A nanobody against a Luteimonas fraxinea polyprenyl synthetase

The starting design is a nanobody with no reliably modelled position on its target, a polyprenyl synthetase from Luteimonas fraxinea (possibly just one domain). All structures and binding outcomes here are computed, not measured.

Target sequence: MELEALLIAALREAGYGPDAIGSAMPRIIRIMQAEDVRIEMGRSLSRKEREYVRLQLELGLNVSEVVAGLQK

Starting nanobody: DVQLQESGGGLVQAGGSLRLSCAASGSVSSIIVMGWWRQAPGKEREFVARIYIGFDTRLADSVKGRFTISIDSAENTLALQMNRLKPEDTAVYYCFAVSDDDYWGQGTQVTVSS

In silico complex, binder last:
């Protein structure tokens, strides 16, 4: 089952309308991806590292690509 | 603001089970991710498990098959069921929540004796 479809269903149950869901989905996905980056790194990230993560995810990089960038 | 309060830690023999709970209060409707990290003496904090709003879960490889994460949406309570505990699971377990910011609880001690 796709993560996006599950998230949309959860947002509908929380009372969000279709326009609000469409507006919120990119932010929610980026928050989820940023958490997965932190998990893959296995440690706390600095403020500078968190900003790097946020910016790279906004550019469309996936979790593995962002992790690779932080490790170099 | 979100406040997190862990409970359920304690001393247990190897092979035993514990269930940790984390109660969330405050601006809880904005929480996207909840989960658990742990820190053993002299080590860095390490990931244990996370859940996205009651459906998608991820567990650390070292605890897969032994730990289960769940959320009680009626109580805004995160749970970690820990089975077949090993001495290496000994750590302070921290609840965390993510919205626009990160929130952490104070931690609860889990001690597994051999």
């Amino acid at each position: 089952m796709e993560l996006e479809a599950l998230l949309i269903a959860a947002l509908r149950e929380a009372g969000y309308g279709p326009d609000a869901i469409g507006s919120a989905m990119p932010r929610i996905i980026r928050i989820m991806q940023a958490e997965d980056v932190r998990i893959e790194m296995g440690r706390s990230l600095s403020r500078k590292e968190r900003e790097y993560v946020r910016l790279q995810l906004e550019l469309g990089l996936n979790v593995s690509e962002v992790v690779a960038g932080l490790q170099k | 603001d979100v406040q997190l309060q862990e409970s359920g830690g304690g001393l247990v023999q190897a092979g035993g089970s514990l269930r940790l709970s984390c109660a969330a209060s405050g601006s809880v409707s904005s929480i996207i991710v909840m989960g658990w990290w742990r820190q053993a003496p002299g080590k860095e904090r390490e990931f244990v498990a996370r859940i996205y709003i009651g459906f998608d879960t991820r567990l650390a490889d070292s605890v897969k098959g032994r730990f289960t994460i769940s959320i009680d949406s009626a109580e805004n309570t995160l749970a970690l069921q820990m089975n077949r505990l090993k001495p290496e699971d000994t750590a302070v377990y921290y609840c965390f929540a993510v919205s626009d910011d990160d929130y952490w609880g104070q931690g609860t001690q889990v001690t597994v004796s051999s």

Residues are numbered sequentially along each chain, not by an antibody scheme. Every swap is in the nanobody, whose binding loops are CDR1, CDR2 and CDR3, and each step is compared with the best design so far.

Q: The first step pairs p.Ile53Leu in CDR2 with p.Asp102Arg in CDR3, where neither old residue has a dependable contact. What happens?

A: The calculation favors the pair, and both are kept. Leu53 rests against target Leu7, while Arg102 forms a salt bridge with target Glu35, despite the like charge of target Arg38 nearby. Replacing an acid with a base plausibly helps beside Glu35, but neither swap is tested alone.

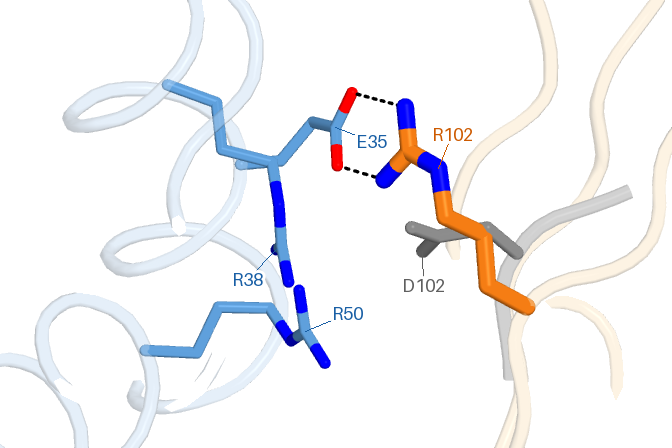
The p.Asp102Arg swap near target Glu35 and Arg38, with the old side chain gray, the new one orange and target residues blue. Only one of the repeated predictions is pictured each time, with dashes for its possible hydrogen bonds; only those that persist from model to model count as bonds in the text.

Q: Val33 in CDR1 touches target Glu35, and Val98 in CDR3 touches target Ile31. What do p.Val33Ser and p.Val98Gln do?

A: They are predicted to be tolerated, without improvement, and are not kept. Ser33 has no lasting contact, but Gln98 still meets Ile31. The binder's Tyr52 now leans on Glu35, perhaps compensating.

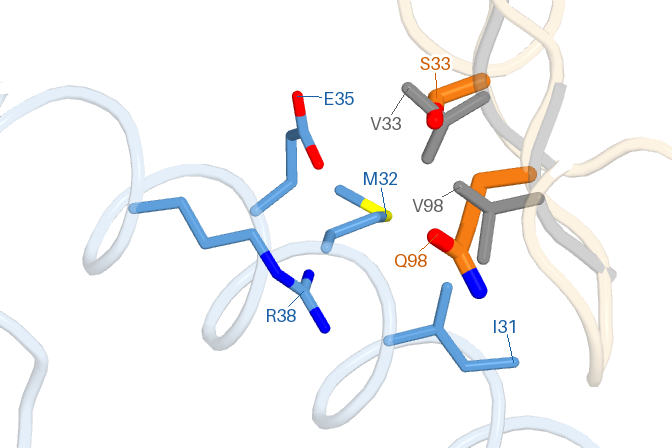
The p.Val33Ser and p.Val98Gln swaps with target Ile31, Met32, Glu35 and Arg38.

Q: Leu53 lies against target Leu7. How does p.Leu53Pro fare?

A: It ranks lower and is dropped. Proline still reaches Leu7, but the binder's Phe55 loses target Leu6. Proline's ring restricts the backbone and may reshape CDR2.

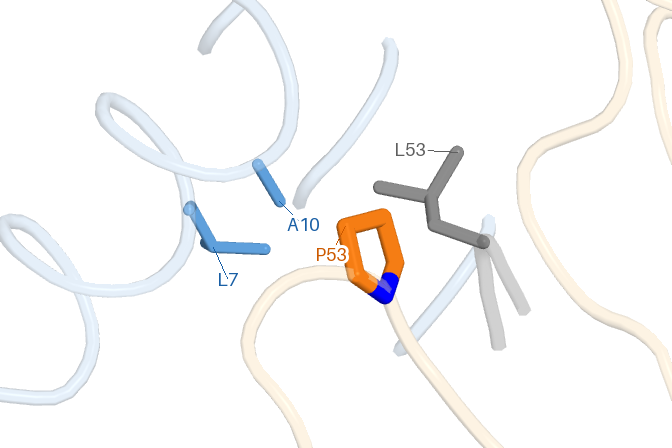
The p.Leu53Pro swap with target Leu7 and Ala10.

Q: Asp56 in CDR2 only grazes target Leu3. What about p.Asp56Pro?

A: This variant is less likely to bind, by the model, and is discarded. It has no reliable placement. With so little contact to lose, backbone strain is a plausible cause.

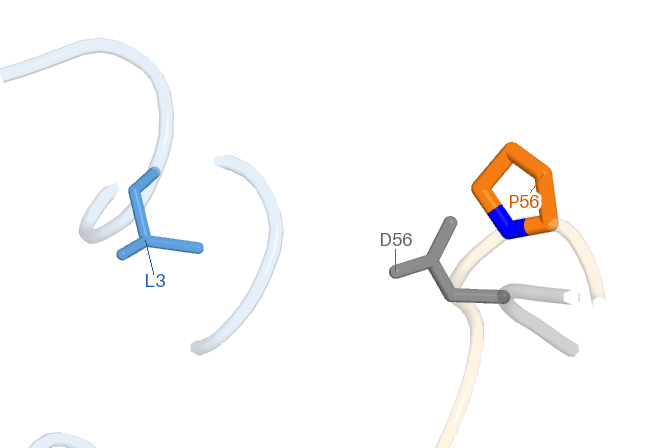
The p.Asp56Pro swap with target Leu3.

Q: In CDR3, Phe96 presses on target Glu35, and Ser99 skims target Arg27 and Ile31. What follows from p.Phe96Leu with p.Ser99Asn?

A: The pair is predicted to be advantageous and is carried forward. Leu96 hardly reaches Glu35, and Asn99 stays as peripheral as serine was. The binder's Val33 gains target Met32, while its Val98 loses Ile31. These contacts do not clearly explain the gain.

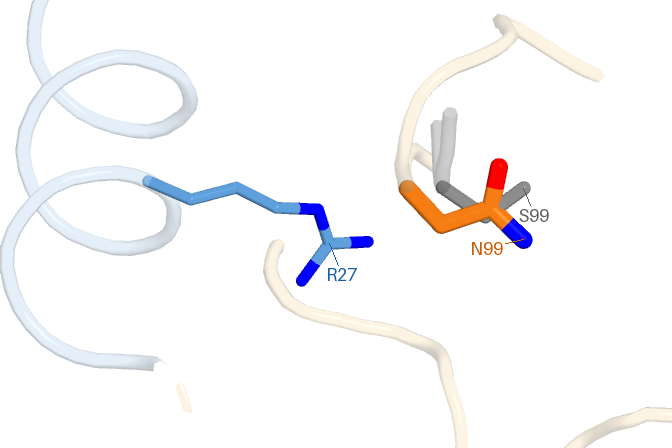
The p.Ser99Asn swap with target Arg27.

Q: Asp100 in CDR3 forms a salt bridge with target Arg27. What is the effect of p.Asp100Asn?

A: The ranking holds level, so aspartate stays. Asparagine hydrogen-bonds to Arg27 instead, suggesting that the charge is dispensable.

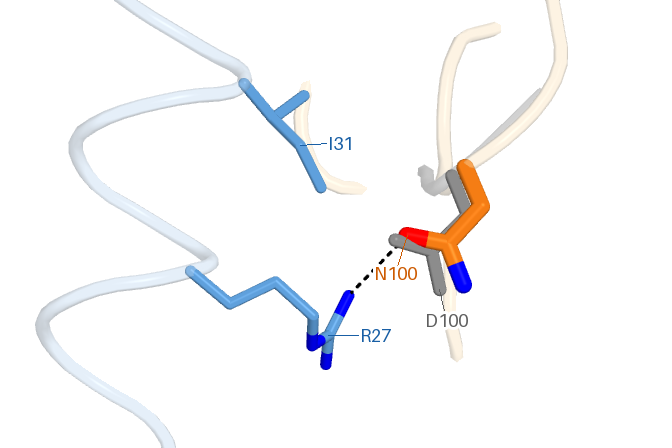
The p.Asp100Asn swap with target Arg27 and Ile31.

Q: Arg58 in CDR2 makes salt bridges with target Asp36 and Glu40 and lies on Ile39, while Leu96 brushes target Glu35. How do p.Arg58Phe and p.Leu96Tyr compare?

A: The calculation has no clear preference, and neither is adopted. Phe58 retains only Ile39, while Tyr96 packs against Glu35 and hydrogen-bonds to it. The binder's Trp37 and Tyr52 gain contacts as its Val33 and Arg102 lose some. The gains may offset the missing salt bridges.

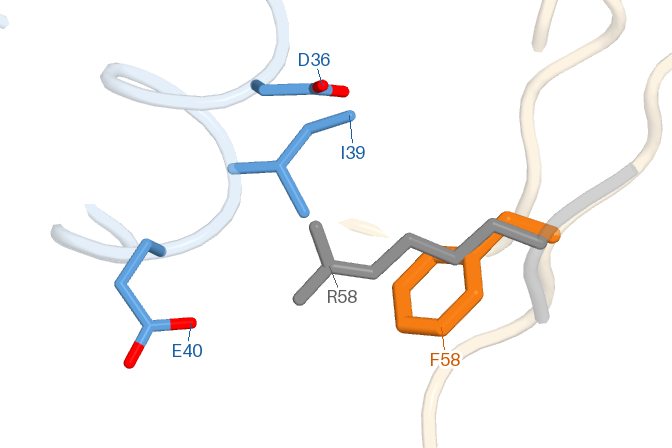
The p.Arg58Phe swap with target Asp36, Ile39 and Glu40.

Q: Ile32 in CDR1 nestles against target Ile28, Ile31 and Met32. Tyr52 in CDR2 packs against and hydrogen-bonds to target Asp36 and Met32, the latter through its backbone. What comes of p.Ile32Gly with p.Tyr52His?

A: The pair ranks far lower and is dropped. The model can no longer place the nanobody with confidence. Glycine leaves no side chain to cover that hydrophobic patch, a likely cost, though histidine may contribute.

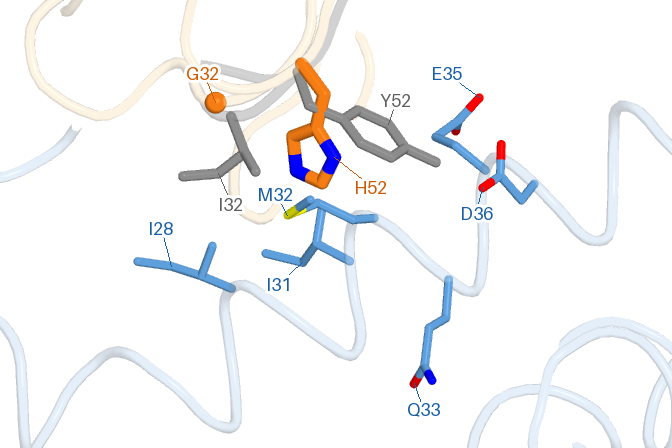
The p.Ile32Gly and p.Tyr52His swaps, laid onto the earlier pose, with target Ile28, Ile31, Met32 and Asp36.

Q: Asp100 still pairs with target Arg27. What does p.Asp100Gly change?

A: It is predicted to be tolerated, with no gain, and is not kept. Gly100 just brushes target Ile31, the binder's Asn99 forms a backbone hydrogen bond with Arg27, and its Arg102 packs against target Glu35. Again the salt bridge looks replaceable.

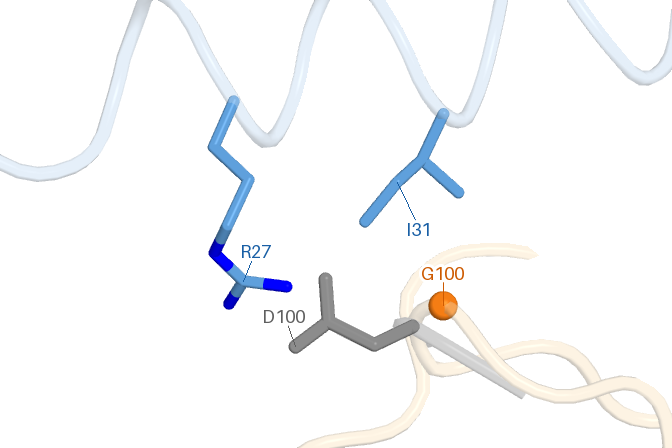
The p.Asp100Gly swap with target Arg27 and Ile31.

Q: Val33 touches target Met32 and Glu35, and Tyr52 holds target Met32 and Asp36. How do p.Val33Thr and p.Tyr52Arg fare?

A: The calculation strongly disfavors them, and both are discarded. No dependable pose remains. A long, charged arginine may fit poorly beside Met32, even with Asp36 nearby, but its effect cannot be separated from threonine's.

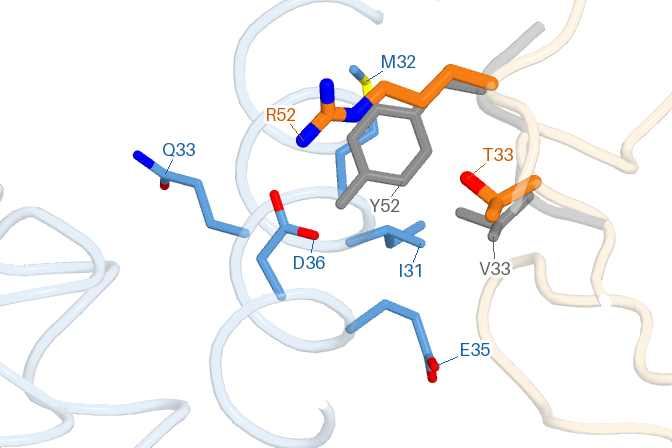
The p.Val33Thr and p.Tyr52Arg swaps, laid onto the earlier pose, with target Met32, Glu35 and Asp36.

Q: In CDR2, Arg50 pairs with target Asp36, while Arg58 engages target Asp36, Glu40 and Ile39. What happens with p.Arg50Gly and p.Arg58Met?

A: By the model, this variant is far less likely to bind, so the arginines stay. Its placement is uncertain, probably because the acidic patch loses its positive partners. The earlier tolerance of Phe58 hints that Arg50 matters more, but neither arginine is changed alone.

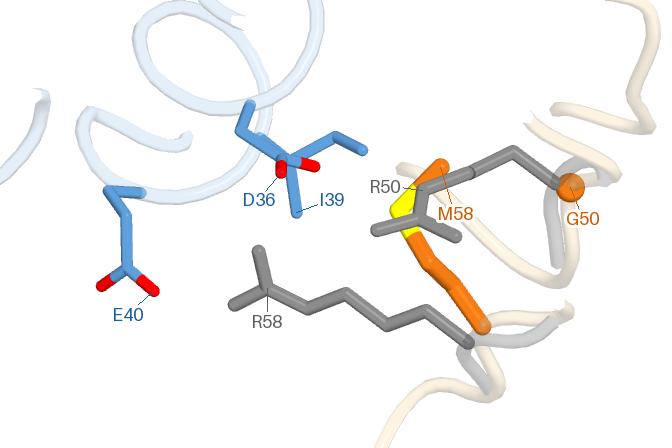
The p.Arg50Gly and p.Arg58Met swaps, laid onto the earlier pose, with target Asp36, Ile39 and Glu40.

Q: Tyr52 packs and hydrogen-bonds at target Met32 and Asp36. What does p.Tyr52Thr do?

A: It ranks higher and joins the best design so far. Threonine keeps only the packing against Met32, and the binder's Phe55 lets go of target Leu6 and Leu7. Lost contacts cannot explain the gain, but a compact side chain may let the loop sit more comfortably.

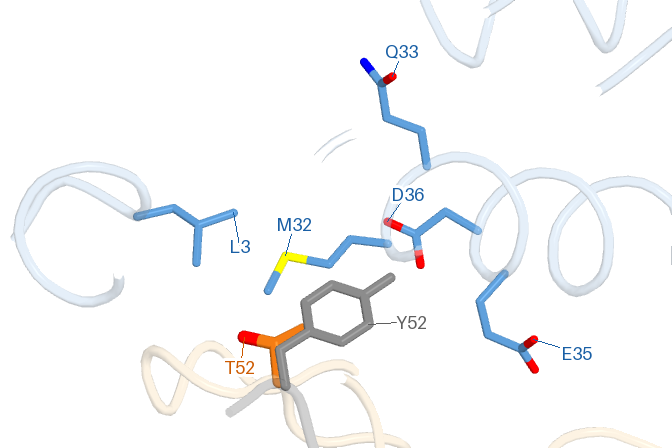
The p.Tyr52Thr swap with target Leu3, Met32 and Asp36.

Q: Leu53 now meets target Leu7, Ala10, Leu11 and Ile28, while Asn99 skims target Ile31. What of p.Leu53Phe with p.Asn99Ser?

A: The pair is predicted to be damaging and is dropped. Phe53 keeps Leu7, Leu11 and Ile28 but loses Ala10, and Ser99 remains peripheral. The binder's Arg50 gains target Ile39, and its Phe55 regains target Leu6. A rigid ring may suit this hollow less well, though the serine could share the blame.

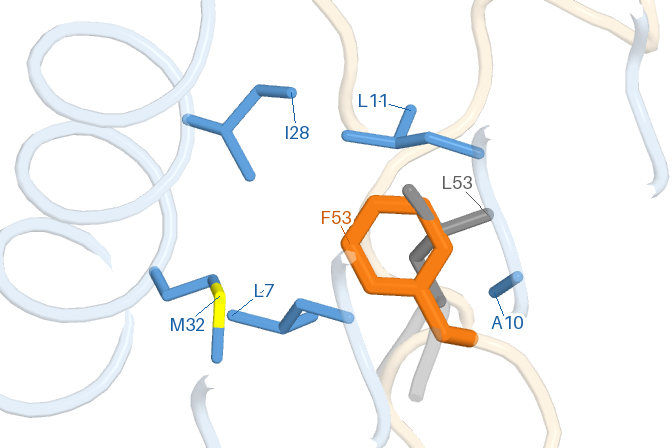
The p.Leu53Phe swap with target Leu7, Ala10, Leu11 and Ile28.

Q: Asp56 now rests on target Leu3. How does p.Asp56Gln compare?

A: It ranks about the same, so aspartate remains. Glutamine touches target Leu6 instead. The position seems to accept different polar side chains, which fits the idea that proline's problem lay in the backbone.

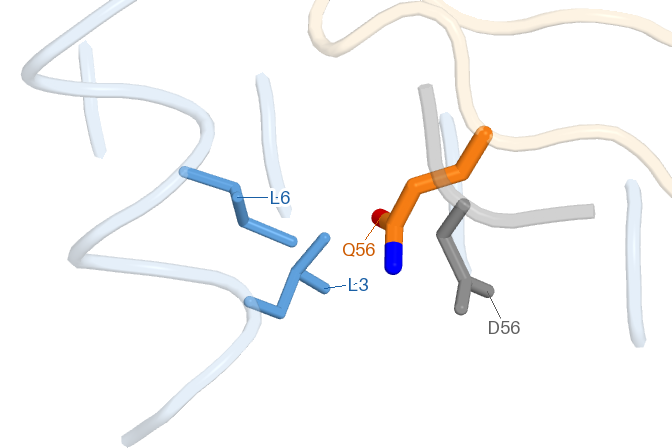
The p.Asp56Gln swap with target Leu3 and Leu6.

Q: Gly54 in CDR2 grazes target Leu6 and Leu7, and Leu96 grazes target Glu35. What results from p.Gly54Thr with p.Leu96Ser?

A: The calculation disfavors the pair, and neither is retained. Thr54 packs against both leucines, while Ser96 has no stable contact. The binder's Arg50 and Asp100 gain packing, but its Asp56 loses target Leu3. The loop may need glycine's flexibility, or position 96 a larger side chain.

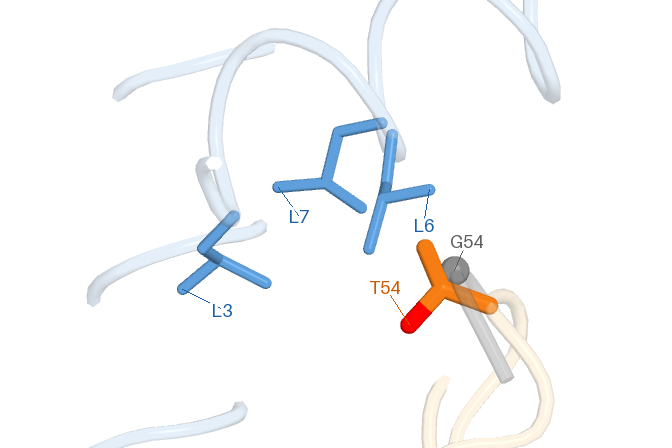
The p.Gly54Thr swap with target Leu3, Leu6 and Leu7.

Q: Phe55 in CDR2 currently makes no consistent target contact. What does p.Phe55Val bring?

A: The variant is more likely to bind, by the model, and valine is carried forward. It settles against target Leu6 and Ala10, although the binder's Ile32 loses target Met32. A short, branched hydrophobe seems to fit this helix face better than the ring.

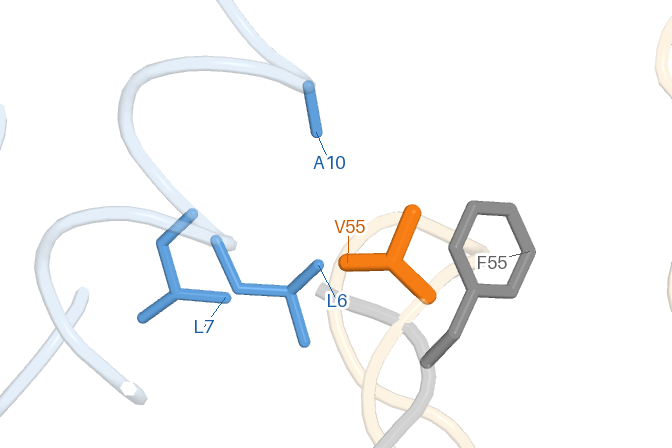
The p.Phe55Val swap with target Leu6, Leu7 and Ala10.

Q: Thr52 sits against target Met32. What is the outcome of p.Thr52Met?

A: It ranks lower, and threonine stays. Methionine touches Met32 and also reaches target Leu3. The binder's Ile32, Arg50 and Leu53 gain contacts, but Leu53 loses target Leu11, Val55 loses target Ala10, and Val98 loses target Glu35. The longer side chain probably shifts its neighbors out of place.

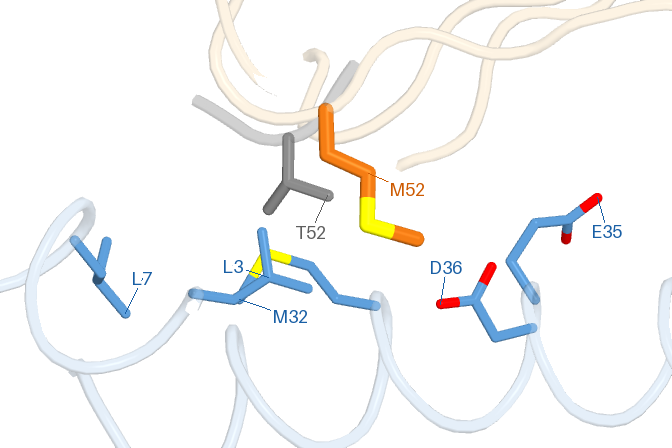
The p.Thr52Met swap with target Leu3, Leu7 and Met32.

Q: Leu53 contacts target Leu7, Leu11 and Ile28. Arg102 packs against target Glu35 and Arg38, forming a salt bridge with the former. How do p.Leu53Phe and p.Arg102Leu fare?

A: The pair is predicted to be severely damaging and is discarded. The nanobody has no trustworthy placement. Leucine cannot pair with Glu35, and Phe53 has already appeared in a lower-ranked variant, so both may contribute.

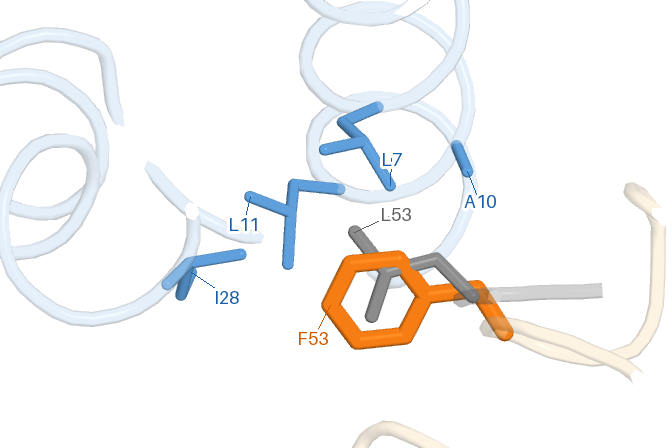
The p.Leu53Phe swap with target Leu7, Ala10, Leu11 and Ile28.

The best design overall carries p.Tyr52Thr, p.Ile53Leu, p.Phe55Val, p.Phe96Leu, p.Ser99Asn and p.Asp102Arg. It ranks far higher than the start, and its interface is predicted with confidence.

Final nanobody: DVQLQESGGGLVQAGGSLRLSCAASGSVSSIIVMGWWRQAPGKEREFVARITLGVDTRLADSVKGRFTISIDSAENTLALQMNRLKPEDTAVYYCLAVNDDRYWGQGTQVTVSS

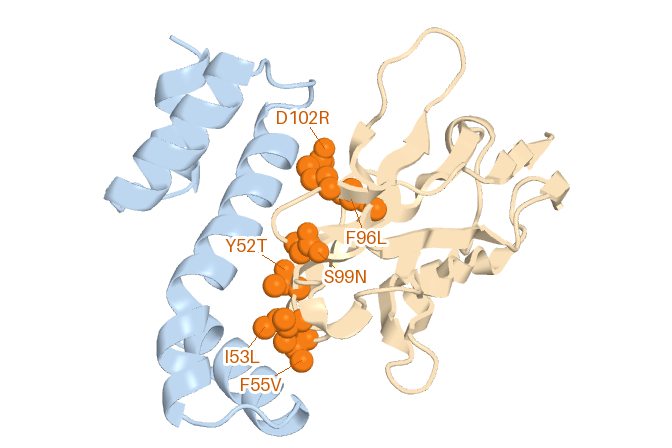
The final complex, with the target pale blue, the nanobody pale orange and the side chains that differ from the start as orange spheres.

On this largely helical target surface, the predictions favor modest, mostly aliphatic side chains over the hydrophobic patch. The binder's Leu53 covers target Leu7, Leu11 and Ile28, its Val55 covers Leu6 and Ala10, and its Ile32 covers Ile28 and Ile31. The binder's compact Thr52 and Val33 meet target Met32, and its framework Trp37 and Phe47 lie on target Ile39. Single swaps give the clearest support to small side chains at binder positions 52 and 55.

Opposite the target's acids, the predictions favor positive charge: binder Arg50 and Arg58 at Asp36 and Glu40, and binder Arg102 at Glu35, though this evidence comes from paired swaps. The binder's Asp100 need not be charged, and its Asp56 can be glutamine.

The predictions argue against proline at binder positions 53 and 56, bulk at 52 and 55, and removing both CDR2 arginines together. Less certainly, they disfavor phenylalanine at 53 and glycine at 32. Throughout, how well a side chain fits appears to matter more than how much of the target it touches.